User: The target is a DNA-binding helix-turn-helix protein from Eubacteriales: MALTIQERLKDLRVERGLTLGQLAEQTHLSKSALGSYEADDFKDISHYALIRLAKFYGVTADYLLGLA

The starting antibody Fv, numbered sequentially along each chain, is: VH: QVQLVQSGAEVKKPGSSVKVSCKASGYTFTDATMSWVRQAPGQGLEYLGYINLNVLIANYNDKFKGRVTITADKSTSTAYMELSSLRSEDTAVYYCARRDVYPGRPQLDVWGQGTMVTVSS VL: DVVMTQSPLSLPVTLGQPASISCRSSQSLLDRVYDMHRYWFQQRPGQSPRRLIYKVSNRDSGVPDRFSGSGSGTDFTLKISRVEAEDVGVYYCMQILDAQITFGQGTKLEIK

Predicted complex (target, then binder):
């Protein structure tokens, strides 16, 4: 049962023990944007946010996109 | 080979503070989170707080808010837990435990040997 | 806010027989990611705790295959297919919910 991109993003944050506010401060992304990226019905994530999150979490973009 | 070695036992008076250290070896220190958990004699496990070792951000159990401070020193691969305004109820074994934040699935969980802190009046 | 309730709190077992320990979260709203962050720990007498199971059903390295985890929603279970003398100790469930960690009360496993 593969995780969606929204679920992978939430799982990574939960594993690292960070709130959305703390993640926002560390990634320089807005808290509301981060919240929407983790929402069940979210459809888009900018390449800027994707790259920043992949680098912050230490994962590949392919992992985040469900391609790996 | 992966180890967490904690500082030695402490005897403290009520109202004072204790700072327990936890030195990591055998892995990349910043690829993990570090939790502090205590166990009063004959009791279960109680979470105190959690630090992300990459960014050095701590989160705490609300029960201990204002009394617990968790920090780390990347250069010595050592995490610290300081508990202030000690009471007799704080008598417990204090453990550090790390969780590897390996991408997508943590593989290893390692616990320190525990540090007995006795608070006596 | 969230309470983890283990059952039973005391579990005497005959050697070679199966054992089962249940854990229930009092959480009113669950999602699939938080449901995945369910863990089991073993604490042998006089020792530090040791993780047995991570993310519901994954055994840690070096954990015998007689240990298995399962569950969904608010309920998850640790099973031991054939209890051995070395399994004596206290077992704790744990969950992670939004940067907070909660342990169950513990289940003391004893050999009859």
């Amino acid at each position: 049962m593969a995780l969606t991109i929204q679920e992978r993003l939430k799982d990574l944050r939960v594993e690292r023990g960070l709130t959305l506010g703390q993640l926002a401060e560390q990634t320089h992304l807005s808290k509301s944007a981060l919240g929407s990226y983790e929402a069940d019905d979210f459809k888009d994530i900018s390449h800027y946010a994707l790259i920043r999150l992949a680098k912050f979490y230490g994962v590949t973009a392919d992992y985040l996109l469900g391609l790996a | 080979q992966v180890q967490l070695v904690q500082s030695g036992a402490e005897v403290k008076k009520p109202g004072s503070s204790v700072k327990v250290s936890c030195k990591a070896s055998g892995y990349t220190f910043t690829d993990a989170t570090m939790s502090w958990v205590r166990q009063a004699p004959g009791q279960g496990l109680e979470y105190l707080g959690y630090i992300n070792l990459n960014v050095l951000i701590a989160n705490y159990n609300d029960k201990f808010k204002g009394r617990v401070t968790i920090t780390a020193d990347k250069s010595t691969s050592t995490a610290y837990m300081e508990l202030s305004s000690l009471r007799s109820e704080d008598t417990a074994v204090y453990y550090c435990a790390r969780r590897d934040v390996y991408p997508g699935r943590p593989q290893l969980d390692v616990w320190g040997q525990g540090t007995m802190v006795t608070v006596s009046s | 806010d969230v309470v983890m309730t283990q059952s039973p709190l005391s579990l005497p077992v005959t050697l070679g027989q199966p054992a089962s320990i249940s854990c229930r979260s009092s959480q009113s709203l669950l999602d699939r990611v938080y449901d995945m962050h369910r863990y089991w720990f073993q604490q042998r007498p006089g020792q530090s705790p040791r993780r047995l199971i991570y993310k519901v059903s994954n055994r840690d390295s070096g954990v015998p295959d007689r240990f298995s985890g399962s569950g969904s929603g608010t309920d998850f279970t640790l099973k031991i297919s054939r209890v051995e003398a070395e399994d004596v100790g206290v077992y704790y469930c744990m969950q992670i919910l939004d940067a907070q960690i909660t342990f169950g009360q513990g289940t003391k496993l004893e050999i009859k």

All structures and outcomes here come from computation rather than experiment.

True or false: arginine in place of heavy-chain Asn54 is predicted to improve on the starting design.

Reply: False, it is predicted to do far worse. This CDR-H2 asparagine has no stable target contact, and the mutant cannot be placed reliably, so contacts leave the drop unexplained.

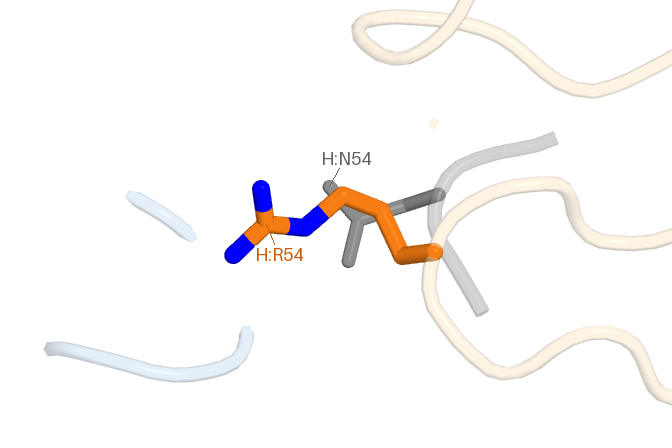
Heavy-chain Asn54 (gray) and its replacement arginine (orange), overlaid on the earlier pose, have no target residue (otherwise blue) near enough to draw. Each close-up shows one of several predicted models, with close polar atoms joined by dashes; the discussion ignores those that don't recur across predictions.

User: Is predicted binding enhanced by glycine in place of heavy-chain Tyr102?

Reply: Yes, predicted binding is enhanced, and the mutation is kept. The CDR-H3 tyrosine has no lasting contact, while glycine grazes target Glu15. Heavy-chain Val101 loses its backbone hydrogen bond to target Arg16, so the gain has no obvious source.

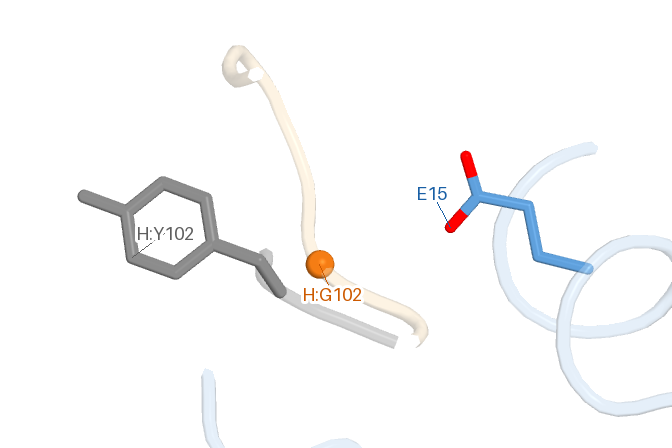
Glycine replaces heavy-chain Tyr102 beside target Glu15.

User: Claim: phenylalanine in place of heavy-chain Tyr50, leucine in place of heavy-chain Ile57 and glycine in place of light-chain Asp31 improve on the best design so far. Agree or disagree?

Reply: Disagree; modelled binding is worse. Leucine preserves isoleucine's contacts, but phenylalanine lacks the hydroxyl that bonds to target Gly17's backbone, and glycine forfeits a salt bridge to target Lys10. Neither loss is isolated here.

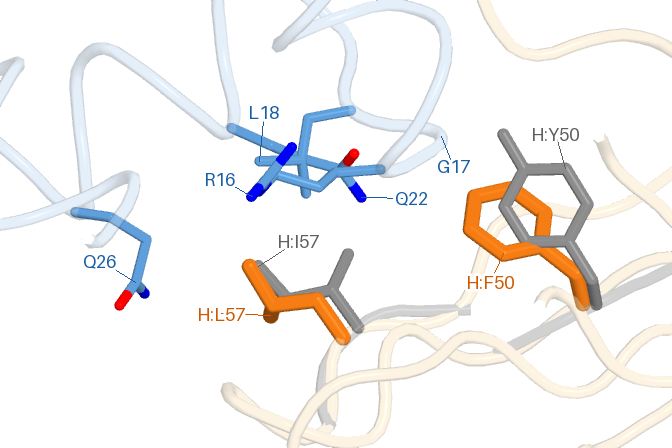
Heavy-chain Phe50 and Leu57 appear with target Gly17, Gln22 and Gln26.

User: Is affinity gained or lost with glutamate in place of heavy-chain Asn52, valine in place of heavy-chain Ile57 and glycine in place of light-chain Ala99?

Reply: Predicted affinity falls sharply. Glutamate forms a salt bridge with target Arg16 but gives up asparagine's hydrogen bond to that residue's backbone and its packing against target Leu18. Valine and glycine only skim the target. Backbone recognition may matter more here than charge pairing.

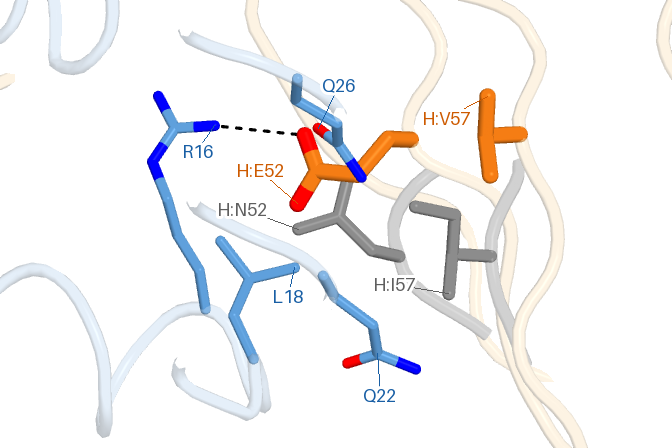
Heavy-chain Glu52 and Val57 appear with target Arg16, Leu18 and Gln26.

User: True or false: a mutant with isoleucine, valine and proline in place of heavy-chain Thr33, Ile57 and Gly102, plus glycine in place of light-chain Tyr34, would outperform the best design so far.

Reply: True, it is predicted to bind better, and all four carry forward. Proline rests against target Glu15 and hydrogen-bonds through its backbone to Arg16, which isoleucine contacts as threonine does. Valine trades target Gln26 for Leu18, plausibly a better hydrophobic match, while glycine abandons target Val14. No single mutation can take the credit.

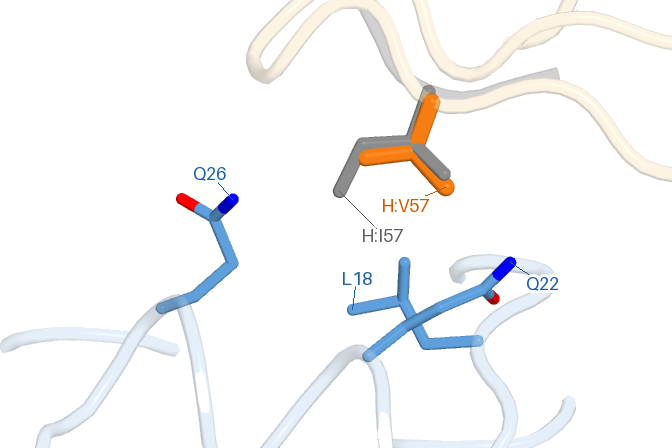
Valine replaces heavy-chain Ile57 near target Leu18, Gln22 and Gln26.

User: Is binding enhanced by proline, arginine and phenylalanine in place of heavy-chain Val55, Pro102 and Leu108, with tyrosine in place of light-chain Gly34?

Reply: No, predicted binding is diminished. Heavy-chain position 55 exchanges target Phe56 for Leu18, and arginine drops the contacts with target Glu15 and Arg16. Phenylalanine and tyrosine add little contact. Losing valine's fit against the aromatic ring may contribute.

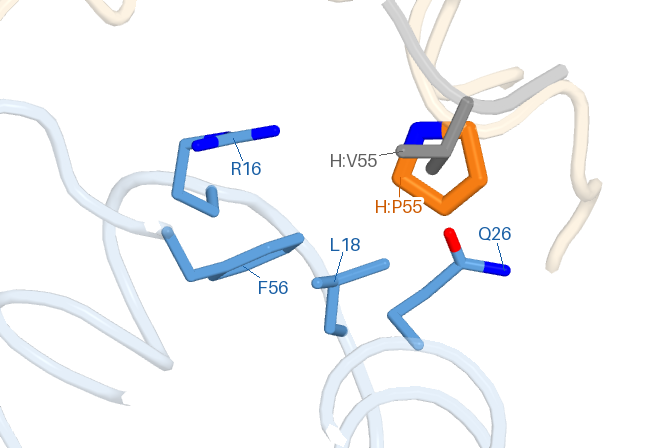
Proline replaces heavy-chain Val55 near target Leu18, Gln26 and Phe56.

User: Claim: glycine and serine in place of heavy-chain Pro102 and Leu108, with isoleucine in place of light-chain Met36, make a better binder. Agree or disagree?

Reply: Disagree; computed binding is about equal, so nothing is kept. Glycine only brushes target Glu15 and Arg16, serine makes no stable contact, and isoleucine covers target Leu3 as methionine does. New packing by heavy-chain Pro103 against target Leu12 and Val59 may offset the lost proline contacts.

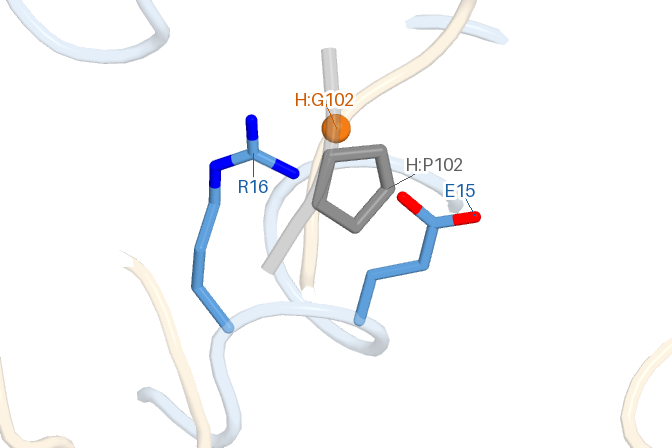
Glycine replaces heavy-chain Pro102 beside target Glu15 and Arg16.

User: Explain whether affinity rises or falls with isoleucine in place of heavy-chain Asn52, and glutamate, arginine and leucine in place of light-chain Val33, Lys55 and Ala99.

Reply: Predicted affinity falls steeply, and the pose shifts. Isoleucine cannot make asparagine's hydrogen bond to target Arg16's backbone, and glutamate brings negative charge close to target Asp11. These costs may outweigh leucine's added packing, even though arginine retains lysine's salt bridges.

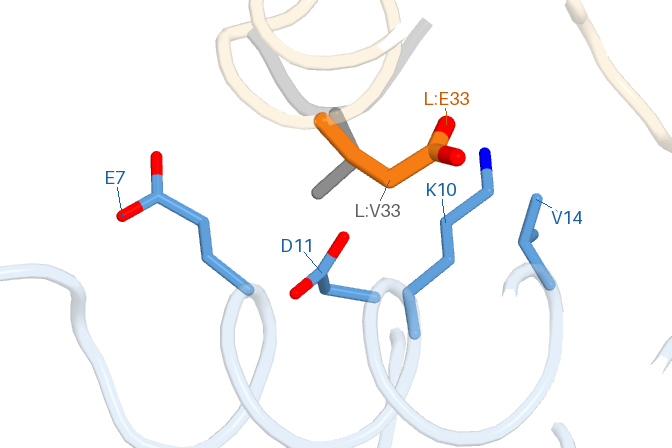
Glutamate replaces light-chain Val33 near target Lys10, Asp11 and Val14.

User: True or false: tyrosine in place of heavy-chain Val101, with asparagine, alanine and leucine in place of light-chain Arg32, Lys55 and Ile96, would beat the best design so far.

Reply: False, it is expected to bind far worse. No dependable pose emerges, so the new contacts are unknown. The mutations remove the positive charges that pair with target Glu7, Asp11 and Glu15, a plausible cause.

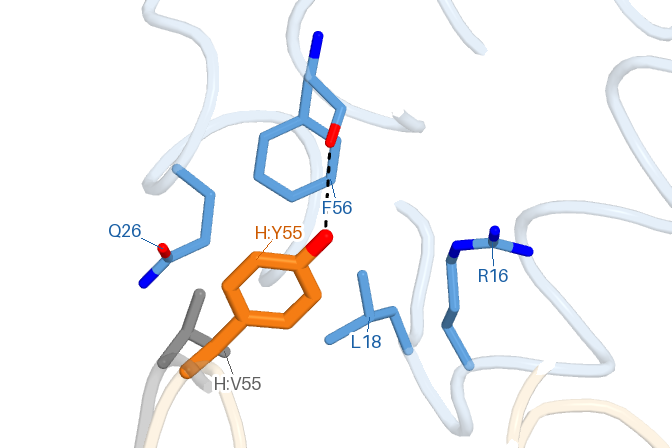
Tyrosine in place of heavy-chain Val55, from the next mutant, appears with target Leu18 and Phe56.

User: Before that mutant in the order of testing comes one with serine, tyrosine and arginine in place of heavy-chain Tyr50, Val55 and Gln107, plus serine in place of light-chain His37. Is its binding enhanced?

Reply: No, modelled binding is diminished. Tyrosine gains a hydrogen bond to target Phe56's backbone, and arginine a salt bridge to target Glu15. However, the serines surrender hydrogen bonds to target Gly17 and Asp11, along with histidine's packing against target Val14 and Glu15, which may cost more.

User: Between those two comes a mutant with valine, proline and arginine in place of heavy-chain Ile33, Val55 and Pro102, plus phenylalanine in place of light-chain Leu30. Does it bind better?

Reply: No, it is predicted to bind far worse. Valine and proline keep the existing packing partners, and phenylalanine makes no stable contact. Arginine loses the contacts with target Glu15 and Arg16, but that hardly explains so large a drop.

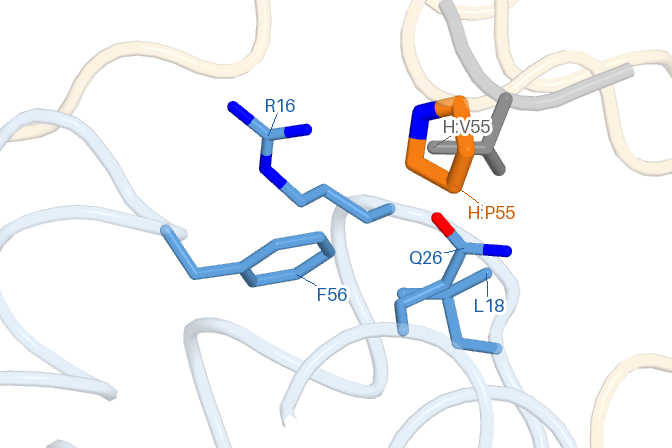
Proline replaces heavy-chain Val55 near target Gln26 and Phe56.



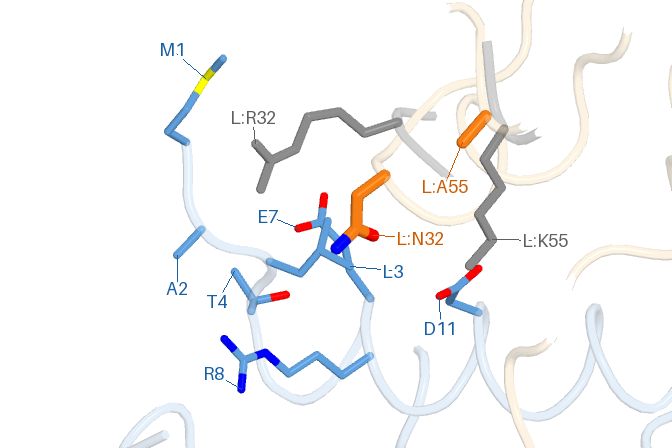
Light-chain Asn32 and Ala55, overlaid on the earlier pose, appear with target Ala2, Glu7 and Asp11.

User: Is affinity gained or lost with arginine and proline in place of heavy-chain Pro102 and Leu108, and glutamine in place of light-chain Asp35?

Reply: Predicted affinity rises, making this the best design so far. None of the new residues holds a target contact, and arginine gives up those with target Glu15 and Arg16. Light-chain Ile96 gains packing against target Val14. The benefit may be indirect, perhaps through loop shape.

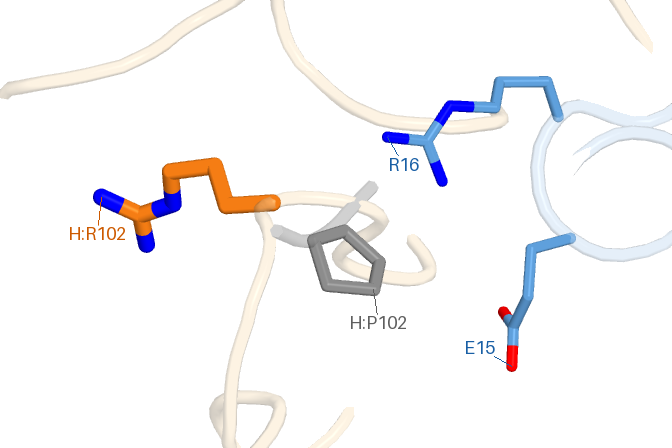
Arginine replaces heavy-chain Pro102, shown with target Glu15 and Arg16.

User: True or false: threonine in place of heavy-chain Tyr50, with tryptophan and tyrosine in place of light-chain Asp31 and Lys55, would outperform that design.

Reply: False, predicted binding is far weaker. Threonine loses target Gly17. The aromatic residues still touch target Lys10 and Glu15, but the salt bridges to Lys10, Asp11 and Glu15 disappear, suggesting that bulk is a poor substitute for charge here.

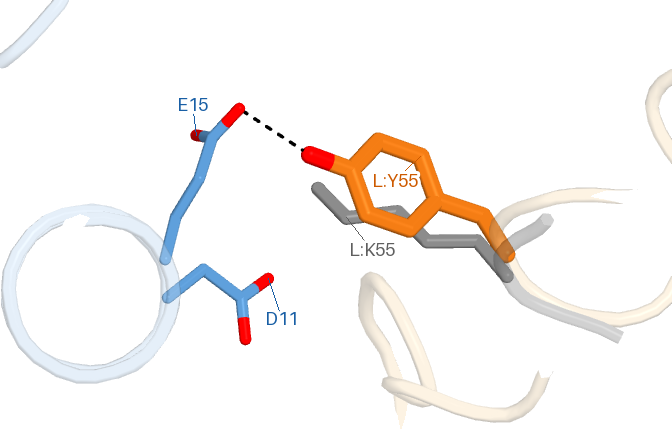
Tyrosine replaces light-chain Lys55 near target Asp11 and Glu15.

User: Is binding enhanced by serine in place of heavy-chain Tyr50 alone?

Reply: No, predicted binding is essentially unaltered, and tyrosine stays. Serine loses both the hydrogen bond and the packing at target Gly17. These appear dispensable, so the earlier losses involving this position probably owe more to the accompanying mutations.

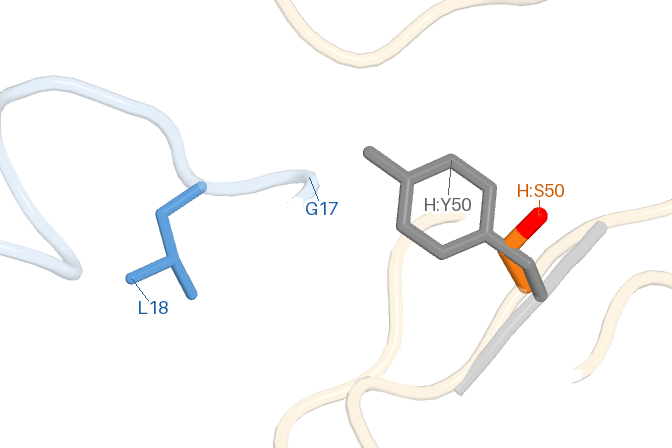
Serine replaces heavy-chain Tyr50 near target Gly17 and Leu18.

User: Claim: glutamate and serine in place of heavy-chain Ile33 and Asn59, with tryptophan and asparagine in place of light-chain Asp31 and Lys55, improve binding. Agree or disagree?

Reply: Disagree; computed binding is far worse, and the antibody shifts position. Glutamate gains a salt bridge to target Arg16, but serine loses hydrogen bonds to target Gly17 and Gln22, and both light-chain positions lose their salt bridges. The new charge pair apparently cannot compensate.

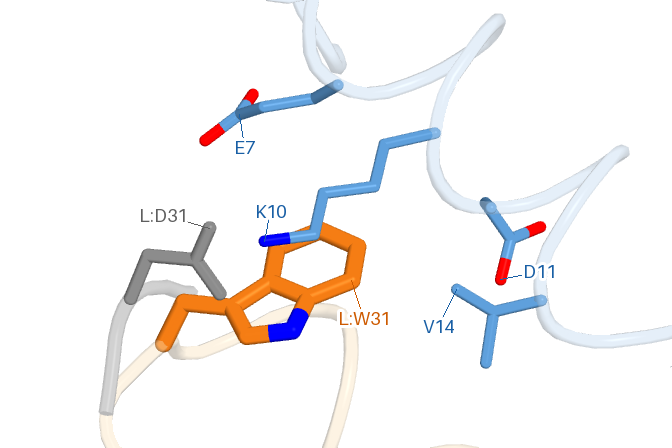
Tryptophan replaces light-chain Asp31 near target Lys10 and Asp11.

User: Which design is best overall, and what does this target want?

Reply: The best carries heavy-chain Ile33, Val57, Arg102 and Pro108 with light-chain Gly34 and Gln35, and is predicted to bind far better than the start: VH: QVQLVQSGAEVKKPGSSVKVSCKASGYTFTDAIMSWVRQAPGQGLEYLGYINLNVLVANYNDKFKGRVTITADKSTSTAYMELSSLRSEDTAVYYCARRDVRPGRPQPDVWGQGTMVTVSS VL: DVVMTQSPLSLPVTLGQPASISCRSSQSLLDRVGQMHRYWFQQRPGQSPRRLIYKVSNRDSGVPDRFSGSGSGTDFTLKISRVEAEDVGVYYCMQILDAQITFGQGTKLEIK

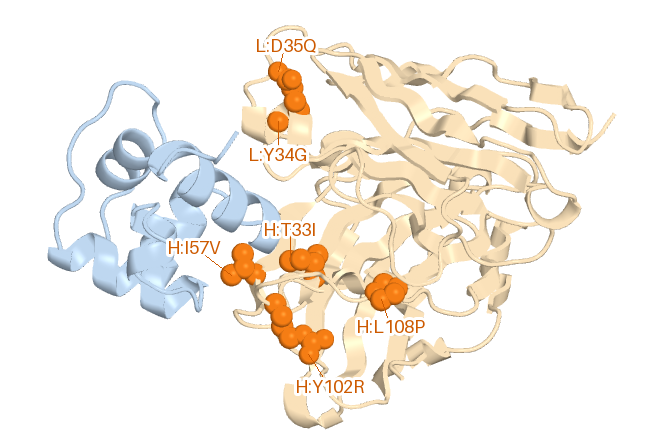
The final complex shows the target in pale blue, the binder in pale orange and the changed side chains as orange spheres.

The predictions favor complementary light-chain charges: Asp31 for target Lys10, Arg32 for target Glu7, and Lys55 for target Asp11 and Glu15, supported by light-chain His37 and an uncharged Val33. On the heavy chain, they favor Asn52 and Asn59 bonding to the target backbone at Arg16 and Gly17, with compact hydrophobic Val55 and Val57 against target Phe56 and Leu18. Heavy-chain positions 50 and 102 tolerate varied side chains.

They disfavor arginine at heavy-chain position 54, an acid beside target Asp11, and trading salt bridges for aromatic bulk. Most of these preferences are inferred from combined mutations, so their individual weights remain uncertain.